Designing a minibinder for a DUF721 domain-containing protein

The target is a DUF721 domain-containing protein from Azohydromonas.

Target sequence: MATTLPPALELSKVLNEHAALQRLTQRLRESNQRFEVATRILPAALRQQLRAGPVDGEGWTLLAPNAAVAAKLRQLLPRIEQHLRDAGFGDKRIRIHLQP

Starting binder: SDADLELLGFGPKEFREFLLALLDALRQIGGHFLPHFVDEETIRAARQLLRRVRRRARRTKNPRERRSYEEDIRALEKIVRLLERARRRARRRR

Computed backbone of the complex, before any changes:
Amino acid sequence: MATTLPPALELSKVLNEHAALQRLTQRLRESNQRFEVATRILPAALRQQLRAGPVDGEGWTLLAPNAAVAAKLRQLLPRIEQHLRDAGFGDKRIRIHLQP
Amino acid sequence: SDADLELLGFGPKEFREFLLALLDALRQIGGHFLPHFVDEETIRAARQLLRRVRRRARRTKNPRERRSYEEDIRALEKIVRLLERARRRARRRR
């Protein structure tokens, strides 16, 4: 009689697949959380032009539509970074990347 | 119960919540920006999970379990489509 339970190797594959997707979920959520905090101090018009980008061990990316917005963000960066630190998100650098 | 354990080592509620949480997070980021987050490992993982749940839906003789698997399949299909679309967009941006 054949067993319906998978071998131990099959269970390991399922756990790895779950872990990969859970890591993605965590990265998406963390990026959104950082975005909400970081942009709270910005004018609404500026916030509306920005988007959350990826987070990794080295930093967090904030996406700007063009160089003029990116330059404006760079001028505000010390205030944004302080606000993130005050909210408990001070562990990562902010990278500003262009996304048209 | 053993089938539920086999899927993730958790119950069916935990698996459903996992799928819905991922789908919600993907939708919140939005398809235009998802390419910044998605790689082949995650797409392969989503496709393999979809294959596994489809197989279990075909094997079960319990109609309640089958309906539950079918709901998970619908969620996973949406997840795979969003990830695959994001992958295609990433290729065009380079």

All structures and outcomes here are computed predictions, and none has been measured in the laboratory.

What happens when L22I alters the binder's second helix? Predicted affinity falls sharply. Leucine lies against target L21, L24 and T25, whereas isoleucine reaches only L21, and binder A45 and A46 also lose their hold on L21. Branching nearer the backbone probably gives the wrong shape for this hydrophobic surface. The starting design remains the parent, the design on which each new change is made.

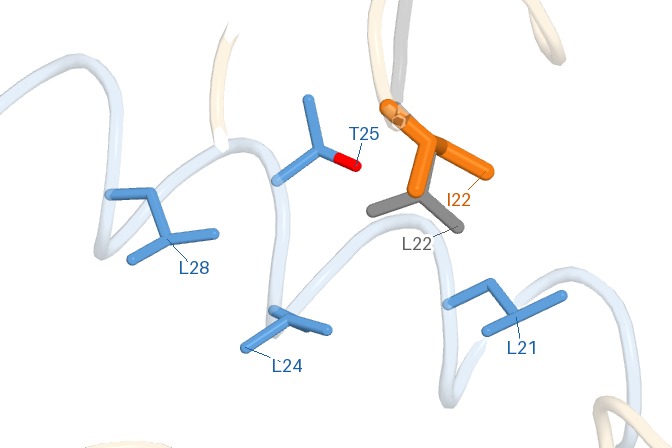
L22I near target L21, L24, T25 and L28, with the old side chain gray, the new one orange and target residues blue. Throughout, dashed lines are the polar contacts of just the one model drawn; the text follows the consensus of the predictions, so the two can differ.

How does a candidate fare with both H36L, in the third helix, and R93Q, in the fifth? Predicted binding is improved, and both changes are carried forward. L36 gives up histidine's hydrogen bond to target Q99 but stays against P54 and L63, nonpolar partners that plausibly suit leucine. R93 only grazed target Q99, and Q93 makes no lasting contact. Neither change is tried alone, so the credit cannot be assigned.

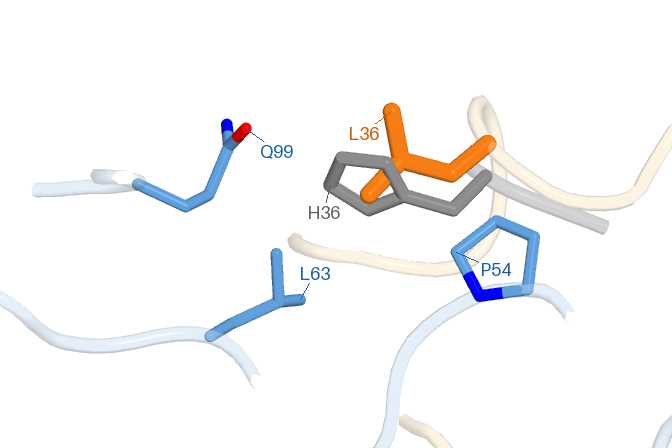
H36L beside target P54, L63 and Q99.

What does adding a hydroxyl through A45S do in the fourth helix? The candidate scores below the parent. Alanine rests on target E17 and L21, while serine merely brushes H18, A20 and L21. A polar group seems a poor match for this close approach between helices.

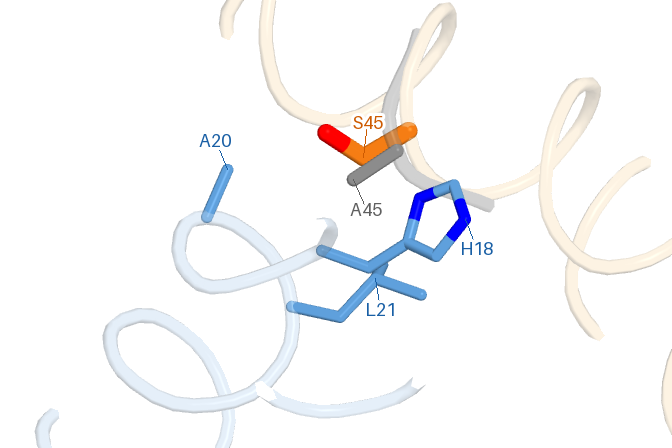
A45S near target H18, A20 and L21, with the old binder overlaid on the new model.

And A46K, one position along? The predicted effect is strongly negative. A46 sits against target L21, and with lysine there the complex cannot be modelled with confidence. A long, charged side chain likely has neither room nor a partner beside that leucine.

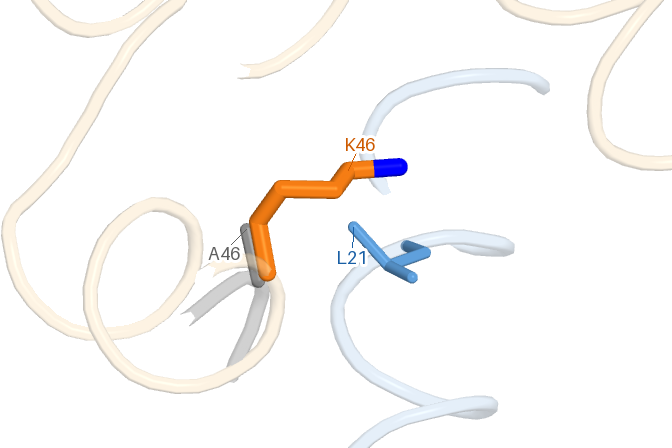
A46K next to target L21.

How does F37M play out in the third helix? It ranks far worse. Phenylalanine spans target L28, S31, G53 and P54. Methionine keeps the backbone hydrogen bond to R27 and touches R27, L28 and P54, but lets go of S31 and G53. Binder Q28 and H32 lose contacts too. The broad, flat ring appears to fill this site better than a flexible chain.

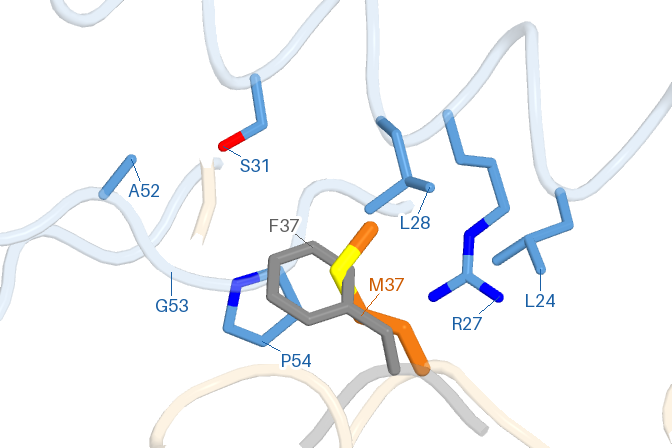
F37M among target L24, R27, L28, S31, A52, G53 and P54.

What follows from L34F in the same helix? Predicted binding is greatly reduced. Leucine hardly meets target L28, while the new ring lies on P54, L63 and H97. Neighboring contacts rearrange: some are gained, but binder Q28, H32 and F33 part from target N32, P100 and R51, respectively. The ring may be crowding a surface that binder F33, L36 and F37 already serve.

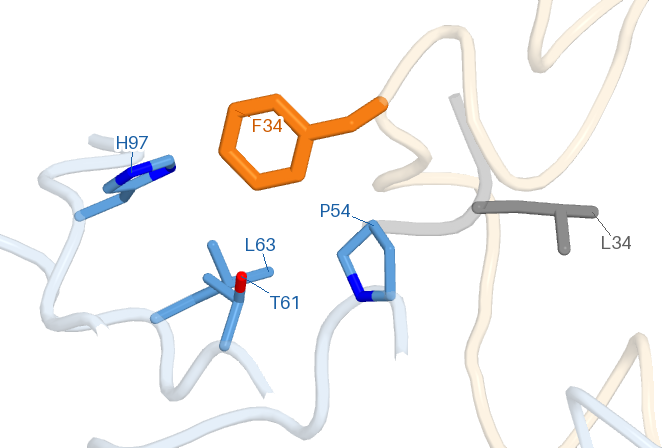
L34F near target P54, T61, L63 and H97, with the old binder overlaid on the new model.

Returning to position 36, what is the result of L36Y? Predicted affinity falls. Tyrosine retains leucine's contacts with target P54 and L63 and adds P100, but binder H32 loses its hydrogen bond to the P100 backbone. The larger side chain may disturb the end of the target chain, so leucine stays.

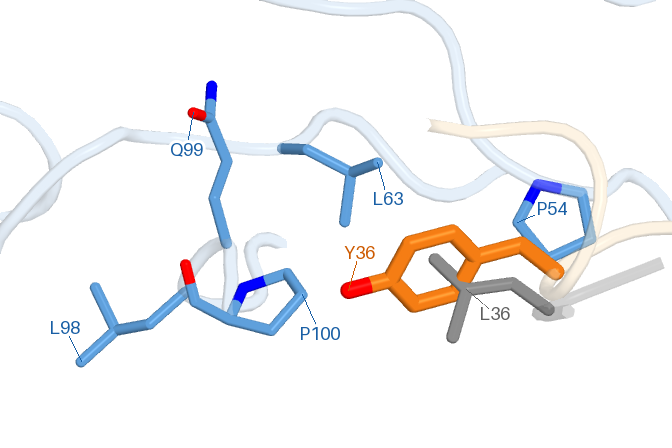
L36Y with target P54, L63, L98, Q99 and P100.

Does L8T, in the first helix, make a difference? Predicted binding is essentially unchanged, and the parent is kept. Leucine touches target L11 and L15, whereas threonine just skims L15; elsewhere, binder R52 picks up target K13. Leucine's contacts here seem to contribute little.

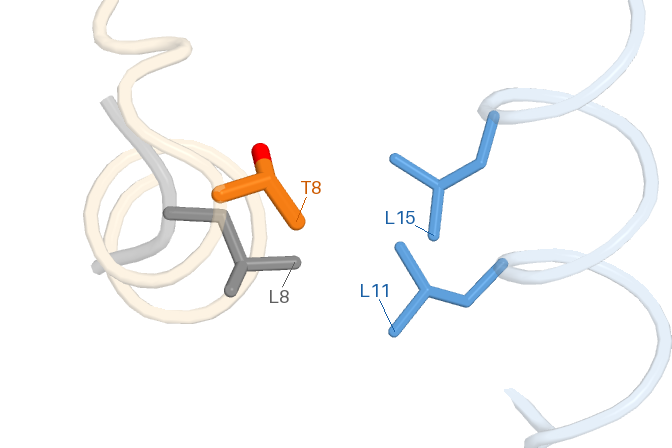
L8T beside target L11 and L15.

What comes of pairing F33L with F37K in the third helix? This candidate scores far below the parent. F33 had covered target R51, L63 and Q99, and F37 the site between L28 and P54. With both rings gone, no reliable bound arrangement emerges. Lysine near the positive target R27 is a plausible problem, but the two changes cannot be separated.

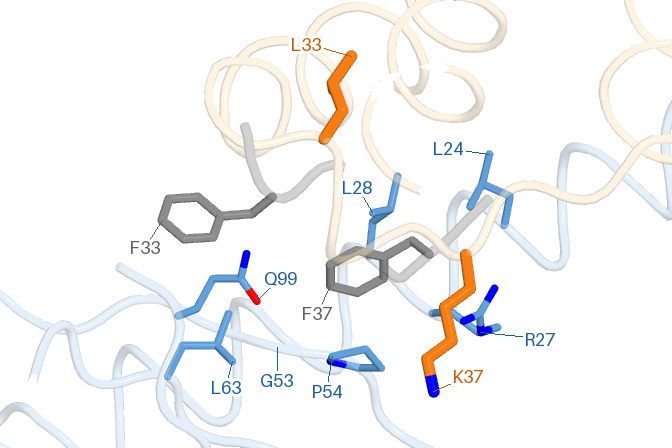
F33L and F37K overlaid on the parent's model, near target L24, R27, L28, G53, P54, L63 and Q99.

Where does Q48D, in the fourth helix, leave the design? The predicted effect is positive, and this candidate becomes the parent. Both glutamine and aspartate touch target E17, but aspartate brings a like charge close to it, which would normally be unfavorable. Meanwhile binder R52 trades target V14 for K13. The contacts do not explain the gain.

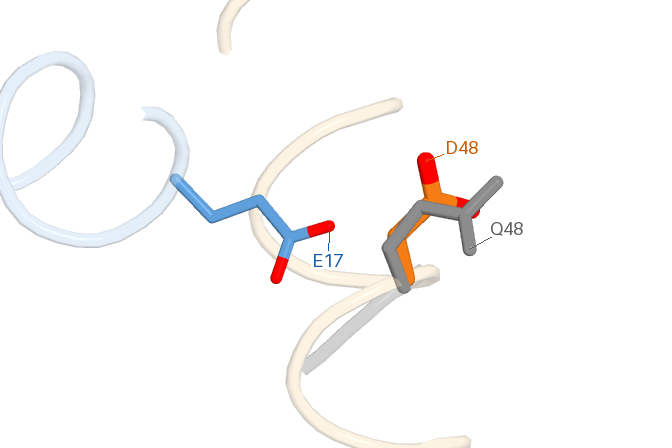
Q48D next to target E17.

What about R52Q, a helical turn further on? It ranks worse. Arginine forms salt bridges with target E10 and E17 and lies along K13, whereas glutamine only grazes V14 and E17. Binder L8 also slips off target L11. Losing the positive charge opposite these glutamates is the likely cost.

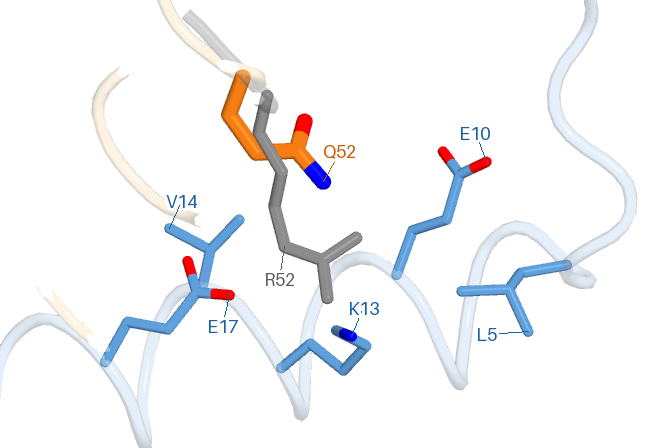
R52Q with target L5, E10, K13, V14 and E17.

How is L8W received in the first helix? Predicted affinity drops steeply. Tryptophan finds no stable contact to replace leucine's with target L11 and L15, and binder F18 and A46 come away from target H18 and L21. Since threonine was tolerated, the trouble is probably the added bulk more than the missing leucine.

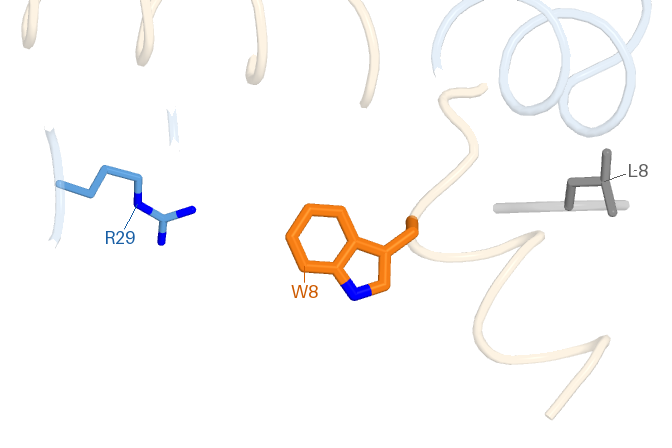
L8W and target R29, with the old binder overlaid on the new model.

What does A45D do in the fourth helix? Predicted binding is much reduced. In this parent alanine touches target E17; aspartate instead meets H18 and A20 and hydrogen bonds to the backbone of A19, A20 and L21. The binder shifts, gaining some contacts while its L8 and F10 leave their former partners. Taken with the serine result, this suggests that the position needs a small, nonpolar side chain.

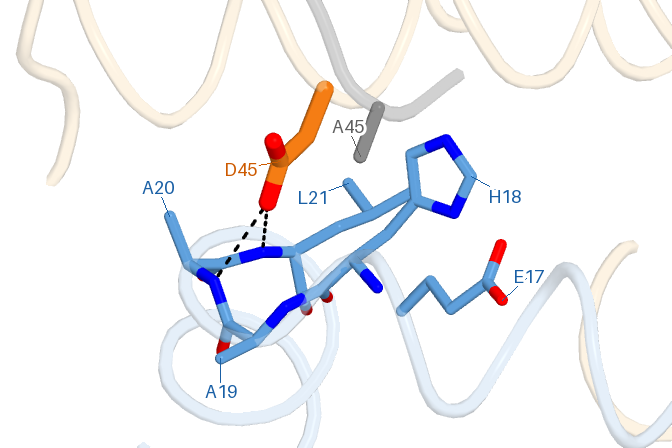
A45D beside target E17, H18, A19, A20 and L21.

How does the second helix respond to I29R? The candidate ranks far worse. Isoleucine lies against target L28 and N32, and the arginine version yields no trustworthy model of the complex. A long, charged residue is probably a poor cover for L28, which binder A25, L26 and F37 also contact.

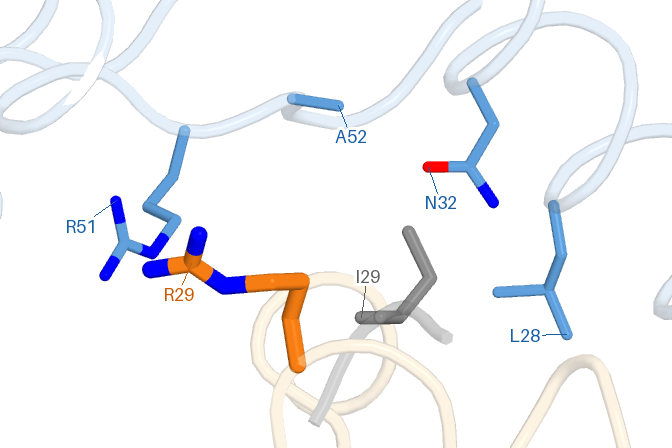
I29R overlaid on the parent's model, near target L28, N32, R51 and A52.

Back in the first helix, what is the effect of L8F? It scores below the parent. Phenylalanine keeps target L11 but exchanges L15 for V14. Together with the threonine and tryptophan results, this suggests that the position accepts a smaller side chain more readily than an aromatic ring.

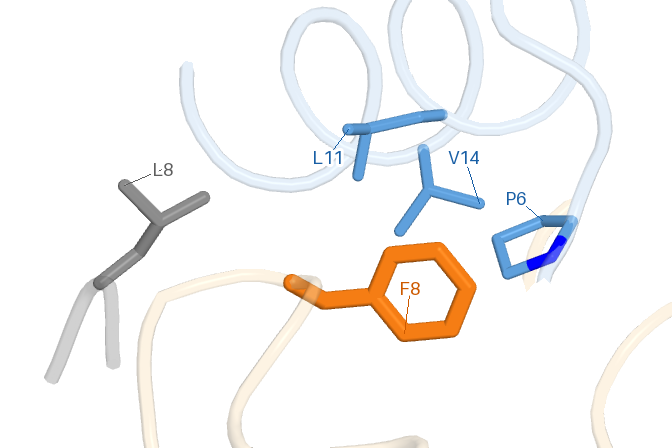
L8F near target P6, L11 and V14, with the old binder overlaid on the new model.

What if L7P, in the first helix, is combined with F10I, in the following loop? The predicted effect is negative. Neither leucine nor proline at 7 has a persistent target contact, and isoleucine at 10 touches target H18 as phenylalanine did. The contacts leave the loss unexplained. Proline may distort the helix, or the histidine may prefer an aromatic neighbor.

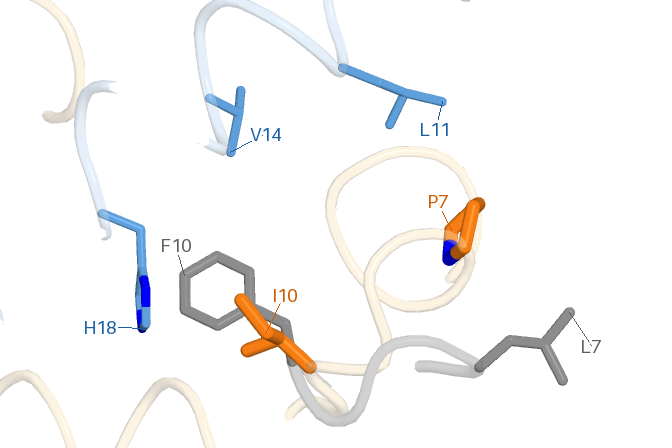
L7P and F10I, with target L11, V14 and H18.

What does T42D bring about in the fourth helix? Predicted affinity rises, and the change is kept. Aspartate preserves threonine's contact with target L24 and adds a salt bridge to R27, the likely source of the gain. Unlike the aspartate at 45, this one finds an opposite charge.

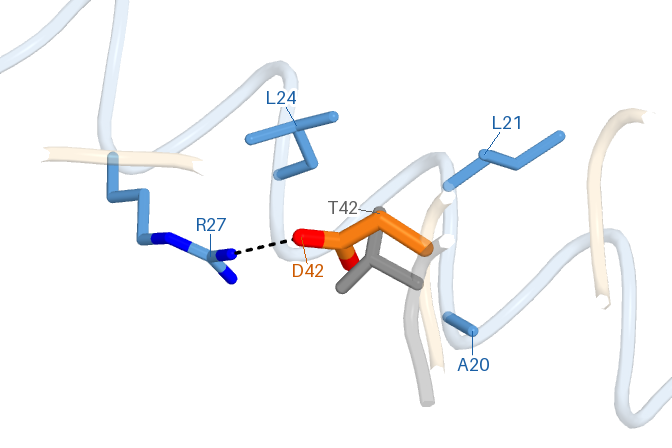
T42D among target A20, L21, L24 and R27.

The best design overall carries H36L, R93Q, Q48D and T42D. It ranks far better than the starting binder, and its interface is predicted with confidence.

Final binder: SDADLELLGFGPKEFREFLLALLDALRQIGGHFLPLFVDEEDIRAARDLLRRVRRRARRTKNPRERRSYEEDIRALEKIVRLLERARRRARRQR

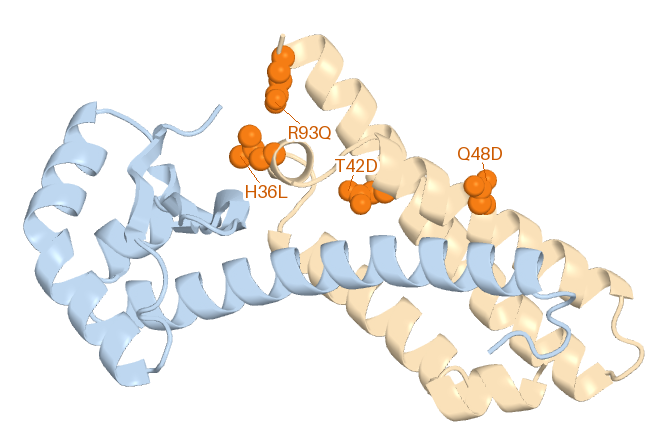
The final complex, with the target pale blue, the binder pale orange and side chains that differ from the start as orange spheres.

The predictions favor a binder that covers the target's hydrophobic stripe of L21, L24 and L28 with well-fitted nonpolar side chains: leucine at 22, isoleucine at 29 and small alanines at 45 and 46. Toward target P54 and L63, they favor phenylalanine at 37 and leucine over tyrosine at 36. Binder F18 and F33 also sit in the modelled interface, though neither is changed on its own.

Charges are favored where they meet a partner, with binder D42 facing target R27 and binder R52 facing target E17. Aspartate at 48 is preferred too, for no evident reason. The predictions argue against polar or charged residues at 45, long positive side chains at 29 or 46, and aromatic bulk at 8 or 34, even when such changes create new contacts.